# Mutating an antibody Fv against a DUF6795 domain-containing protein

The target was a DUF6795 domain-containing protein from Paucibacter aquatile.

Target sequence: MANSSPLVIFSQVKGTVLEQGRAVVGAVIERQVEWNDEKSTDRAKTAADGSFVLPALTRKASLLDRLLPSEPMVKQTILILHEGKSYKAWYFFKRNYKDNGELDGRPIQMVCRLEREPAKHGEVFGICELQ

Starting Fv, numbered sequentially along each chain: VH: QVQLVQSGAEVKKPGASVKVSCKASGYISPKLRFSWVRQAPGQGLEWMGVISLGGSANYAQKLQGRVTMTTDTSTSTAYMELRSLRSDDTAVYYCARSHNKRFGVWGQGTTVTVSS VL: DIQMTQSPSSLSASVGDRVTITCRASEDIELELSWYQQKPGKAPKLLIYAADYLRTGVPSRFSGSGSGTDFTLTISSLQPEDFATYYCQQWDGPTTFGQGTKLEIK

Computed backbone of the complex, before any changes:
Amino acid sequence: MANSSPLVIFSQVKGTVLEQGRAVVGAVIERQVEWNDEKSTDRAKTAADGSFVLPALTRKASLLDRLLPSEPMVKQTILILHEGKSYKAWYFFKRNYKDNGELDGRPIQMVCRLEREPAKHGEVFGICELQ
Amino acid sequence: QVQLVQSGAEVKKPGASVKVSCKASGYISPKLRFSWVRQAPGQGLEWMGVISLGGSANYAQKLQGRVTMTTDTSTSTAYMELRSLRSDDTAVYYCARSHNKRFGVWGQGTTVTVSS
Amino acid sequence: DIQMTQSPSSLSASVGDRVTITCRASEDIELELSWYQQKPGKAPKLLIYAADYLRTGVPSRFSGSGSGTDFTLTISSLQPEDFATYYCQQWDGPTTFGQGTKLEIK
């Protein structure tokens, strides 16, 4: 099989977690993905400056995937877990397999303030501000 | 790309069983999932359960114990069997492809009439 | 199970009208909602999924909105072929449908 471009299921996410302006250190960043009725989960932790990185999730493009003209849909969820509480950082339905296709080519960079209420930022739902 | 064709109408007496088939054709994913939805005359849609091709089923709690869903992977066919039929089981029974939180492809429906 | 309540149960409207149908979930379902159209004697047809994403091939006069517990289907300029019953469906738990809204054209 010739190498085809991988399907980007979730583009790279860079973010910072703050509470009352202070870095939230060691919070668990839980990413959940549902694609083709399969669920997967991975995790990262915030660093001393409150920063985190979730690497891009990709899948190999099979012949099936190229022939399926079905509308692409990946359910994307990021939760911030800190001190027994769960915060909705990102809820989005990605309609393409393009790198950074969630935000029409813009890299995902966000600041998540734990004291904020979840809201819509464009088509993204959660507590984080998109940069 | 996938098409769902259901078996024909059935007339049954109370206490009998009915088995409706749903054959998938066209482009078939190995992870194809079939949901069954019924609709009594003049009523809304009622989800009955779901089964993966070659996998196990999950049933609506109301129907647990009376319904069995199976598949035949060699023919890409799902089956729904409803037992101990009552007159209020009279409905159109649909199969639908359950994919990515939606029913994008539906069978044509199978009318089951339960009468004495 | 999550209860889905549609309003109104039925309505009449004229061609060209803006029509709004609402759906309320008994608990927060985030964006896990789809809308279907069903004409008499036919299987339901998917219109909108993920609350506000219009399925390819559905006319642009249809739109969805909402999140959490309150959701709306809007037809911006009603056409004669839009006579149908409309259903919402939640996907956050075991899937359930609203009871339907019958749209009659005057």
């Amino acid at each position: 099989m010739a190498n085809s471009s991988p399907l980007v299921i979730f583009s790279q996410v860079k973010g910072t977690v703050l509470e009352q302006g202070r870095a939230v250190v060691g919070a668990v960043i839980e990413r959940q993905v549902e694609w083709n009725d399969e669920k997967s989960t991975d995790r990262a932790k915030t660093a001393a400056d409150g920063s985190f990185v979730l690497p891009a999730l990709t899948r190999k493009a099979s012949l099936l995937d190229r022939l399926l003209p079905s509308e692409p849909m990946v359910k994307q969820t990021i939760l911030i877990l800190h001190e027994g509480k769960s915060y909705k950082a990102w809820y989005f339905f990605k309609r393409n397999y393009k790198d950074n296709g969630e935000l029409d080519g813009r890299p995902i960079q966000m600041v998540c303030r734990l004291e904020r209420e979840p809201a819509k930022h464009g088509e993204v739902f959660g507590i984080c501000e998109l940069q | 790309q996938v098409q769902l064709v259901q078996s024909g109408a059935e007339v049954k007496k109370p206490g009998a069983s009915v088995k409706v088939s749903c054959k998938a054709s066209g482009y078939i994913s190995p992870k194809l999932r079939f949901s069954w939805v019924r609709q009594a005359p003049g009523q809304g849609l009622e989800w009955m359960g779901v089964i993966s091709l070659g996998g196990s089923a999950n049933y609506a709690q109301k129907l647990q114990g009376r319904v069995t869903m199976t598949t035949d992977t060699s023919t890409s066919t799902a089956y729904m069997e409803l037992r101990s039929l009552r007159s209020d089981d009279t409905a159109v029974y649909y199969c639908a492809r359950s994919h990515n939180k939606r029913f994008g492809v539906w069978g044509q429906g199978t009318t089951v009439t339960v009468s004495s | 199970d999550i209860q889905m309540t549609q309003s109104p149960s039925s309505l009449s409207a004229s061609v060209g009208d803006r029509v709004t149908i609402t759906c309320r979930a008994s608990e927060d379902i985030e964006l896990e909602l789809s809308w279907y159209q069903q004409k008499p004697g036919k299987a339901p047809k998917l219109l909108i999924y993920a609350a506000d994403y219009l399925r390819t091939g559905v006319p642009s006069r249809f739109s969805g909105s909402g999140s959490g517990t309150d959701f709306t289907l809007t037809i911006s300029s009603l056409q004669p072929e839009d006579f149908a019953t409309y259903y919402c469906q939640q996907w956050d738990g075991p899937t359930t449908f609203g009871q339907g809204t019958k749209l009659e054209i005057k």

All structures and binding effects here are model predictions, and experiments might show otherwise.

## Trial 1: tyrosine in place of VH Arg102

The predicted binding outcome for tyrosine in place of VH Arg102, in CDR-H3, was a loss relative to the parent sequence (the best design so far, here the starting Fv). Neither version could be placed reliably on the target, so no contact explained the drop. Arginine stayed.

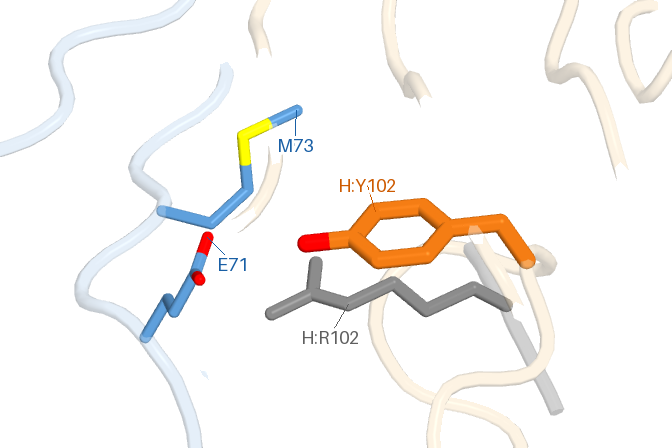
Tyrosine in place of VH Arg102 with target Glu71 and Met73, showing the old side chain in gray, the new in orange and target residues in blue. Here and below, any dashes link polar atoms that lie close in one sampled model; only those that persist from model to model count as bonds in the text.

## Trial 2: lysine in place of VH Arg33, tyrosine in place of VH Ser98

With lysine in place of VH Arg33 (CDR-H1) and tyrosine in place of VH Ser98 (CDR-H3), the binder was expected to bind about as before. Its position on the target remained uncertain, so the tie said little about either site. Neither mutation was kept.

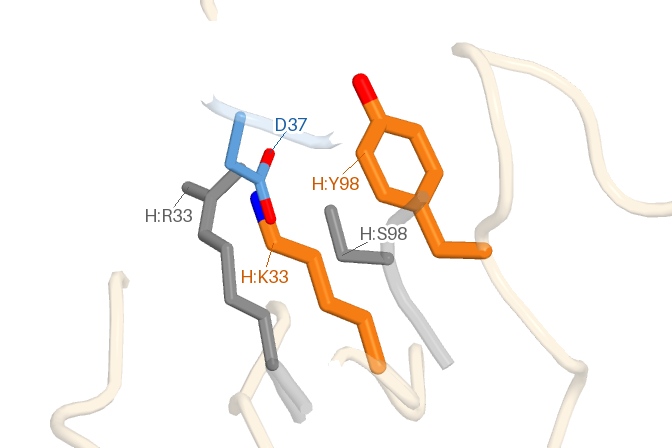
Lysine in place of VH Arg33 and tyrosine in place of VH Ser98, with target Asp37.

## Trial 3: aspartate in place of VH Asn100

With aspartate in place of VH Asn100, in CDR-H3, predicted binding strength was far higher than for the parent sequence. A defined complex emerged. Asp100 lay against target Trp35 and Asn36 and hydrogen-bonded to the backbone of Asn36 and Asp37, while its own backbone also bonded to Asp37.

Carboxylates are strong acceptors for backbone NH groups, which may have outweighed repulsion from the nearby target Asp37. This variant became the parent sequence.

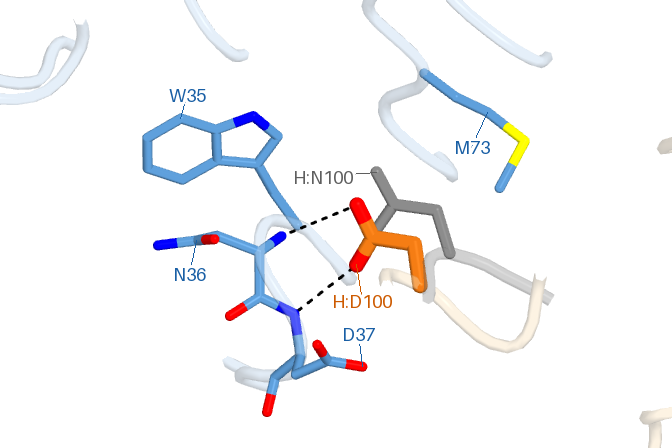
Aspartate in place of VH Asn100, with target Trp35, Asn36, Asp37 and Met73.

## Trial 4: tyrosine in place of VH Leu32

With tyrosine in place of VH Leu32, in CDR-H1, modelled recognition of the target was much poorer. Leucine had made no lasting contact with the target, yet tyrosine left the whole binding arrangement uncertain. The larger ring may have disturbed the loop's shape. Leucine was retained.

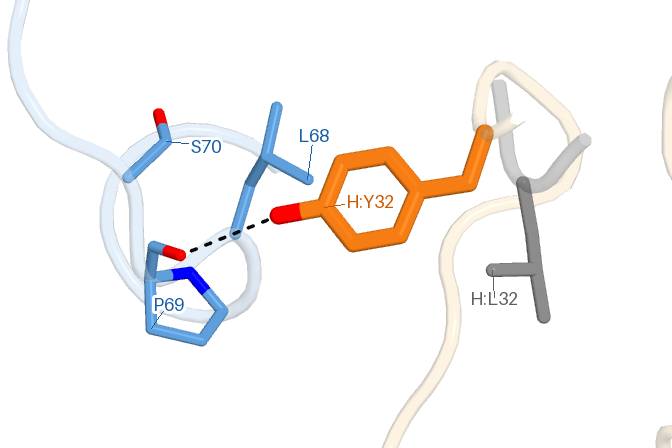
Tyrosine in place of VH Leu32, with target Leu68, Pro69 and Ser70.

## Trial 5: asparagine in place of VH Arg102

For asparagine in place of VH Arg102, the computed binding outcome against the parent sequence was a large loss. Arginine had hydrogen-bonded to the backbone of target Glu71 and rested against Met73; with asparagine, no dependable complex formed. A long, flexible hydrogen-bond donor probably suited this site, so arginine remained.

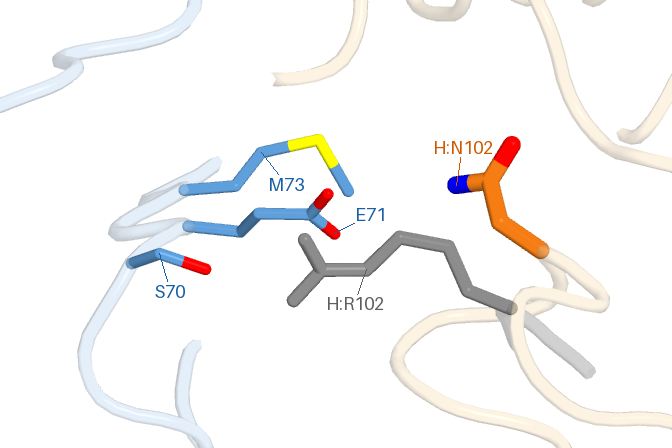
Asparagine in place of VH Arg102, with target Ser70, Glu71 and Met73.

## Trial 6: serine in place of VH Asp100

After serine was put in place of VH Asp100, the binder was predicted to bind far more loosely. The grip on target Trp35, Asn36 and Asp37 gave way to an uncertain placement. Since asparagine had also failed to settle the complex, polarity alone seemed insufficient. Aspartate was kept.

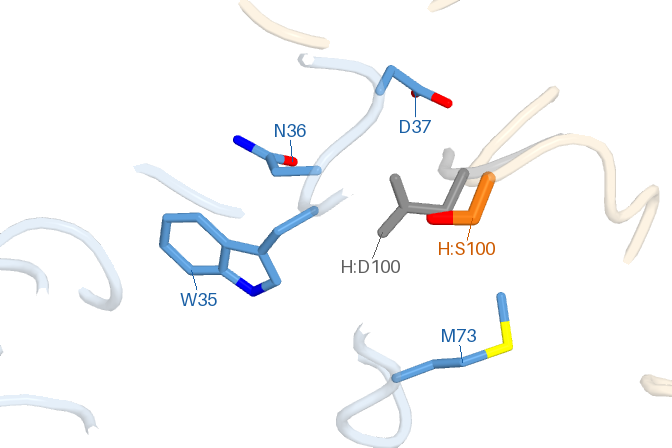
Serine in place of VH Asp100, with target Trp35, Asn36, Asp37 and Met73.

## Trial 7: glutamine in place of VH His99, lysine in place of VL Arg55

With glutamine in place of VH His99 (CDR-H3) and lysine in place of VL Arg55 (CDR-L2), modelled binding strength fell far below that of the parent sequence. Histidine had hydrogen-bonded to target Asn36 and Ser70, whereas glutamine reached only Ser70. VH Asp100 also stopped nestling against target Trp35 and Asn36.

Either residue at VL position 55 merely grazed target Glu71. That pointed toward the histidine, although the effects were not separated. Both mutations were dropped.

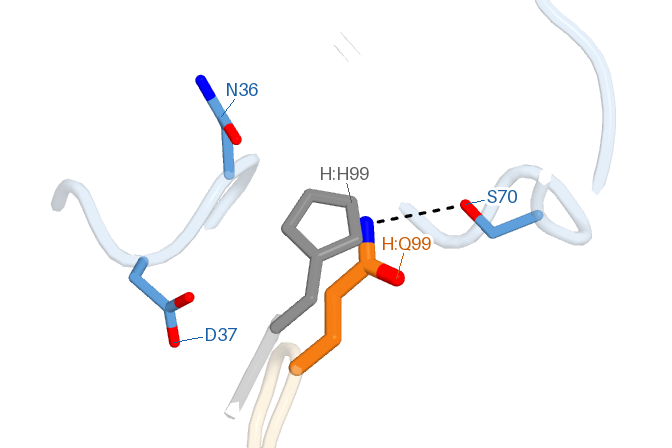
Glutamine in place of VH His99, with target Asn36, Asp37 and Ser70.

## Trial 8: tyrosine in place of VH Arg97, asparagine in place of VH Ser98

With tyrosine in place of VH Arg97 and asparagine in place of VH Ser98, both in CDR-H3, predicted recognition was much poorer. Arginine had only brushed target Leu68 and Ser70, and tyrosine sat more firmly against Leu68. Asparagine lost serine's faint contact with target Asp37.

VH Asp100 again lost its close fit with target Trp35 and Asn36, suggesting that the pair had reshaped the loop. Neither mutation was carried forward.

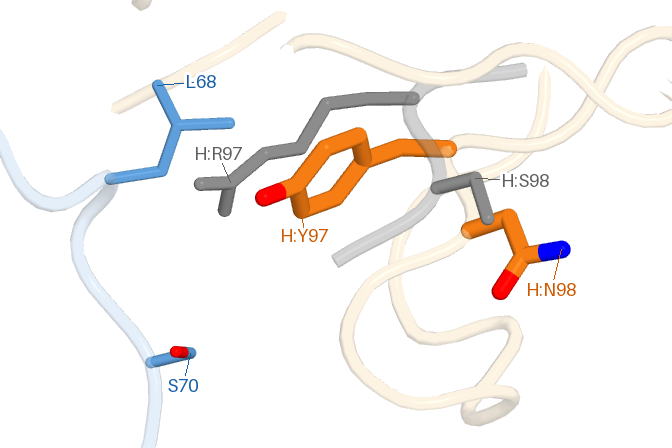
Tyrosine in place of VH Arg97 and asparagine in place of VH Ser98, with target Leu68 and Ser70.

## Trial 9: proline in place of VH Arg102, tyrosine in place of VL Leu31

For proline in place of VH Arg102 and tyrosine in place of VL Leu31 (CDR-L1), the predicted binding outcome was a heavy loss. Proline kept none of arginine's hold on target Glu71 and Met73. Leucine had leaned on target Tyr91 and Phe93, while tyrosine met Tyr91 and Phe125.

The binder shifted, breaking the salt bridge from VH Arg33 to target Asp37 and the hydrogen bond from VH His99 to target Asn36. Either mutation could have been responsible, and both were discarded.

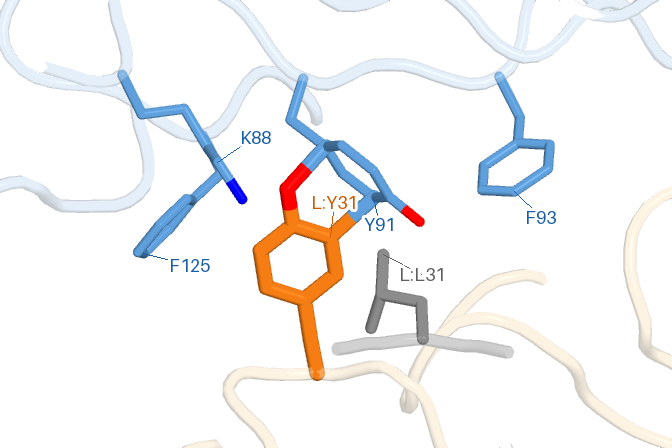
Tyrosine in place of VL Leu31, with target Lys88, Tyr91, Phe93 and Phe125.

## Trial 10: phenylalanine in place of VL Leu54

With phenylalanine in place of VL Leu54, in CDR-L2, the binder was expected to bind much more loosely. Leucine had just skimmed target Glu71, and phenylalanine made no persistent contact. Elsewhere, VH Asp100 drew away from target Trp35, and VL Glu30 lost its hydrogen bond to target Tyr91. The local contacts did not explain so large an effect. Leucine stayed.

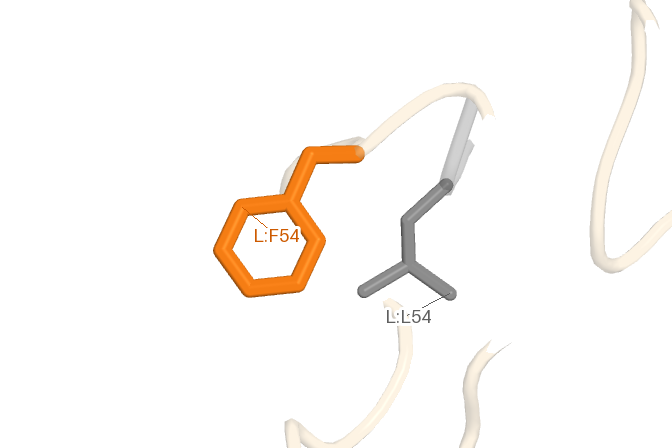
Phenylalanine in place of VL Leu54, with the old binder overlaid on the new pose and no target residue near enough to draw.

## Trial 11: proline in place of VH Asp100

With proline in place of VH Asp100, computed binding strength was far lower than for the parent sequence. Aspartate's bonds to target Asn36 and Asp37 were gone, and the binder had no well-defined position. Like serine and asparagine, proline lacks the carboxylate that seemed to secure this loop, and it also has no backbone NH. The mutation was rejected.

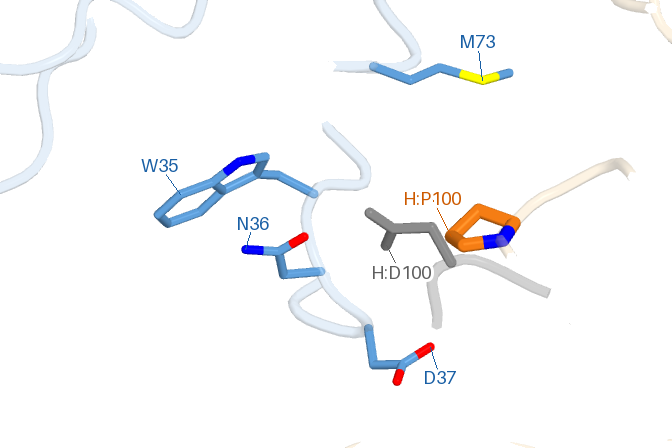
Proline in place of VH Asp100, with target Trp35, Asn36, Asp37 and Met73.

## Trial 12: asparagine in place of VH Arg33

With asparagine in place of VH Arg33, modelled recognition was far poorer. Arginine had lain against target Asp37 and formed a salt bridge with it; asparagine offered only hydrogen bonding. VH His99 also lost its bond to target Asn36, and VH Asp100 its contact with target Trp35.

Positive charge probably helped beside this acidic residue. The earlier tie with lysine fitted that idea, though it came from a double mutant of uncertain placement. Arginine was retained.

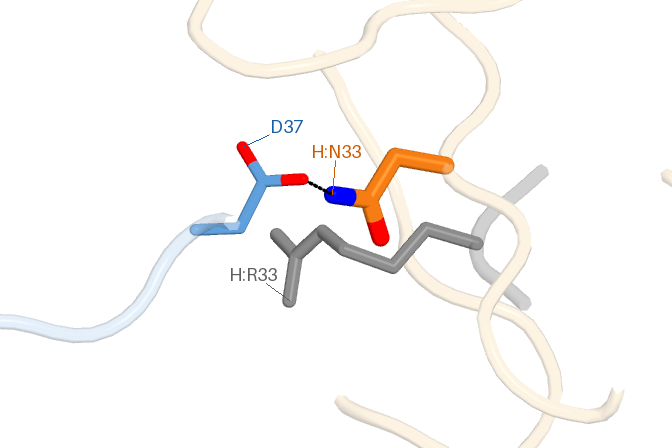
Asparagine in place of VH Arg33, with target Asp37.

## Trial 13: leucine in place of VL Glu30

For leucine in place of VL Glu30, in CDR-L1, the predicted binding outcome against the parent sequence was a large gain. Glutamate had formed a salt bridge with target Lys88 and both touched and hydrogen-bonded to Tyr91. Leucine kept only the nonpolar contact with Tyr91, while VL Glu32 gained a hydrogen bond to that tyrosine and VH His99 met target Leu67.

A hydrophobic side chain may have suited the aromatic ring better than a charge, which is costly to strip of water. This variant became the parent sequence.

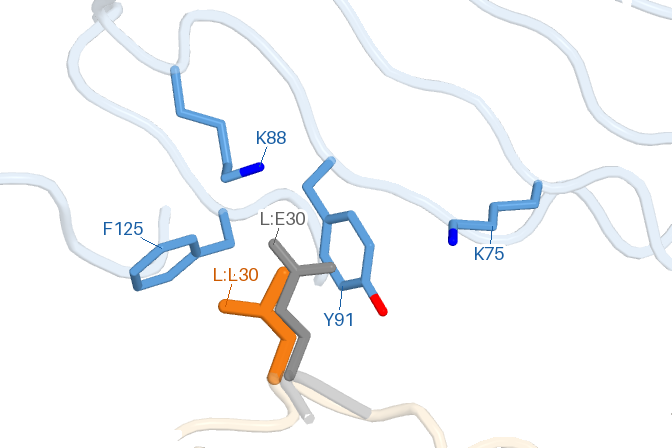
Leucine in place of VL Glu30, with target Lys75, Lys88, Tyr91 and Phe125.

## Trial 14: serine in place of VL Tyr49, tyrosine in place of VL Asp92

With serine in place of VL Tyr49 (framework) and tyrosine in place of VL Asp92 (CDR-L3), the binder was predicted to bind tighter. Tyr49 had hydrogen-bonded to target Glu71 and pressed against Met73, which serine scarcely reached. However, VL Tyr53 now settled against target Glu71 and Met73 and bonded to the backbone of Pro72.

The smaller serine may have made room for Tyr53. Neither residue at VL position 92 held a stable target contact, but its contribution could not be excluded. Both mutations entered the parent sequence.

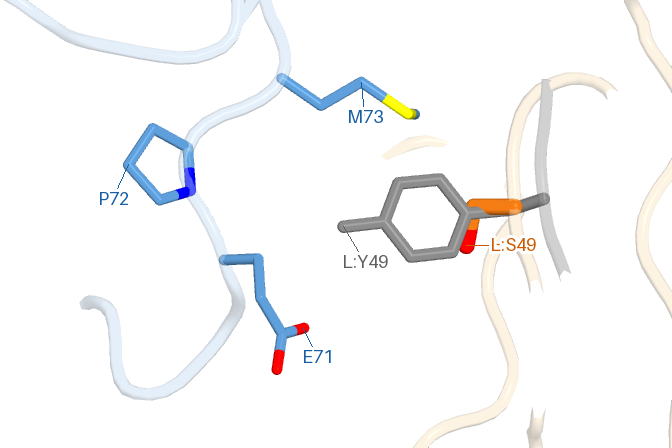
Serine in place of VL Tyr49, with target Glu71, Pro72 and Met73.

## Trial 15: isoleucine in place of VL Leu30

With isoleucine in place of VL Leu30, predicted binding strength was lower than for the parent sequence. Both side chains lay against target Tyr91. VL Glu32 gained contact with that residue, but the backbone of VL Leu31 lost its hydrogen bond to it. Isoleucine branches nearer the backbone and may have nudged the loop out of line. Leucine was kept.

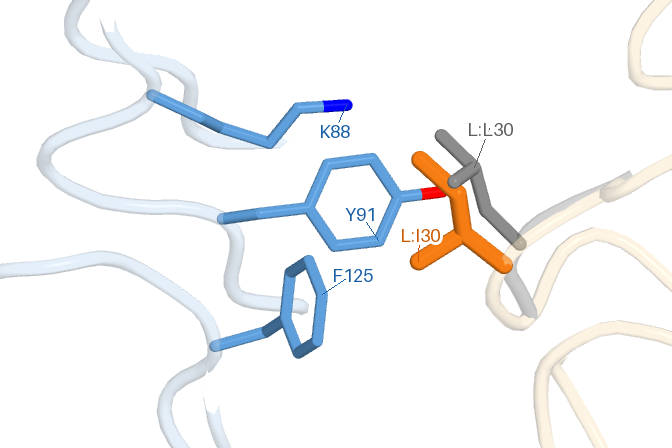
Isoleucine in place of VL Leu30, with target Lys88, Tyr91 and Phe125.

## The resulting design

The best design came from trial 14 and carried VH Asp100 with VL Leu30, Ser49 and Tyr92. It was predicted to bind far better than the starting Fv, through a confidently modelled interface.

Final sequence: VH: QVQLVQSGAEVKKPGASVKVSCKASGYISPKLRFSWVRQAPGQGLEWMGVISLGGSANYAQKLQGRVTMTTDTSTSTAYMELRSLRSDDTAVYYCARSHDKRFGVWGQGTTVTVSS VL: DIQMTQSPSSLSASVGDRVTITCRASEDILLELSWYQQKPGKAPKLLISAADYLRTGVPSRFSGSGSGTDFTLTISSLQPEDFATYYCQQWYGPTTFGQGTKLEIK

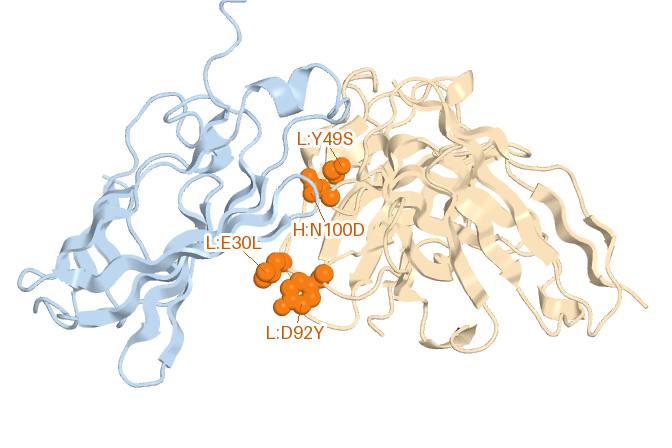
The final complex, with the target in pale blue, the binder in pale orange and side chains that differ from the start as orange spheres.

## What the predictions favored

On VH, the predictions favored aspartate at position 100, bonded to the target backbone at Asn36 and Asp37. Beside it, His99 linked target Asn36 and Ser70, and the long Arg102 reached target Glu71 and Met73. Basic side chains in CDR-H1 faced the acidic loop, with VH Arg33 against target Asp37 and VH Lys31 paired with target Glu38.

On VL, they favored nonpolar side chains against the target's aromatic strand: Leu30 and Leu31 at target Tyr91, and Leu31, Ala50 and Trp91 at target Phe93. Around this patch, VL Glu32 and Asp52 formed salt bridges with target Lys75 and Arg95, respectively. VL Tyr53 and Thr56 held the target loop at Glu71, in a design that combined a small VL Ser49 with VL Tyr92.

The predictions argued against asparagine, serine or proline at VH 100, replacing VH Arg102, asparagine at VH 33, and glutamate or isoleucine at VL 30. They also disfavored aromatic rings at VH 32 and VL 54, even though the leucines there made little or no contact with the target.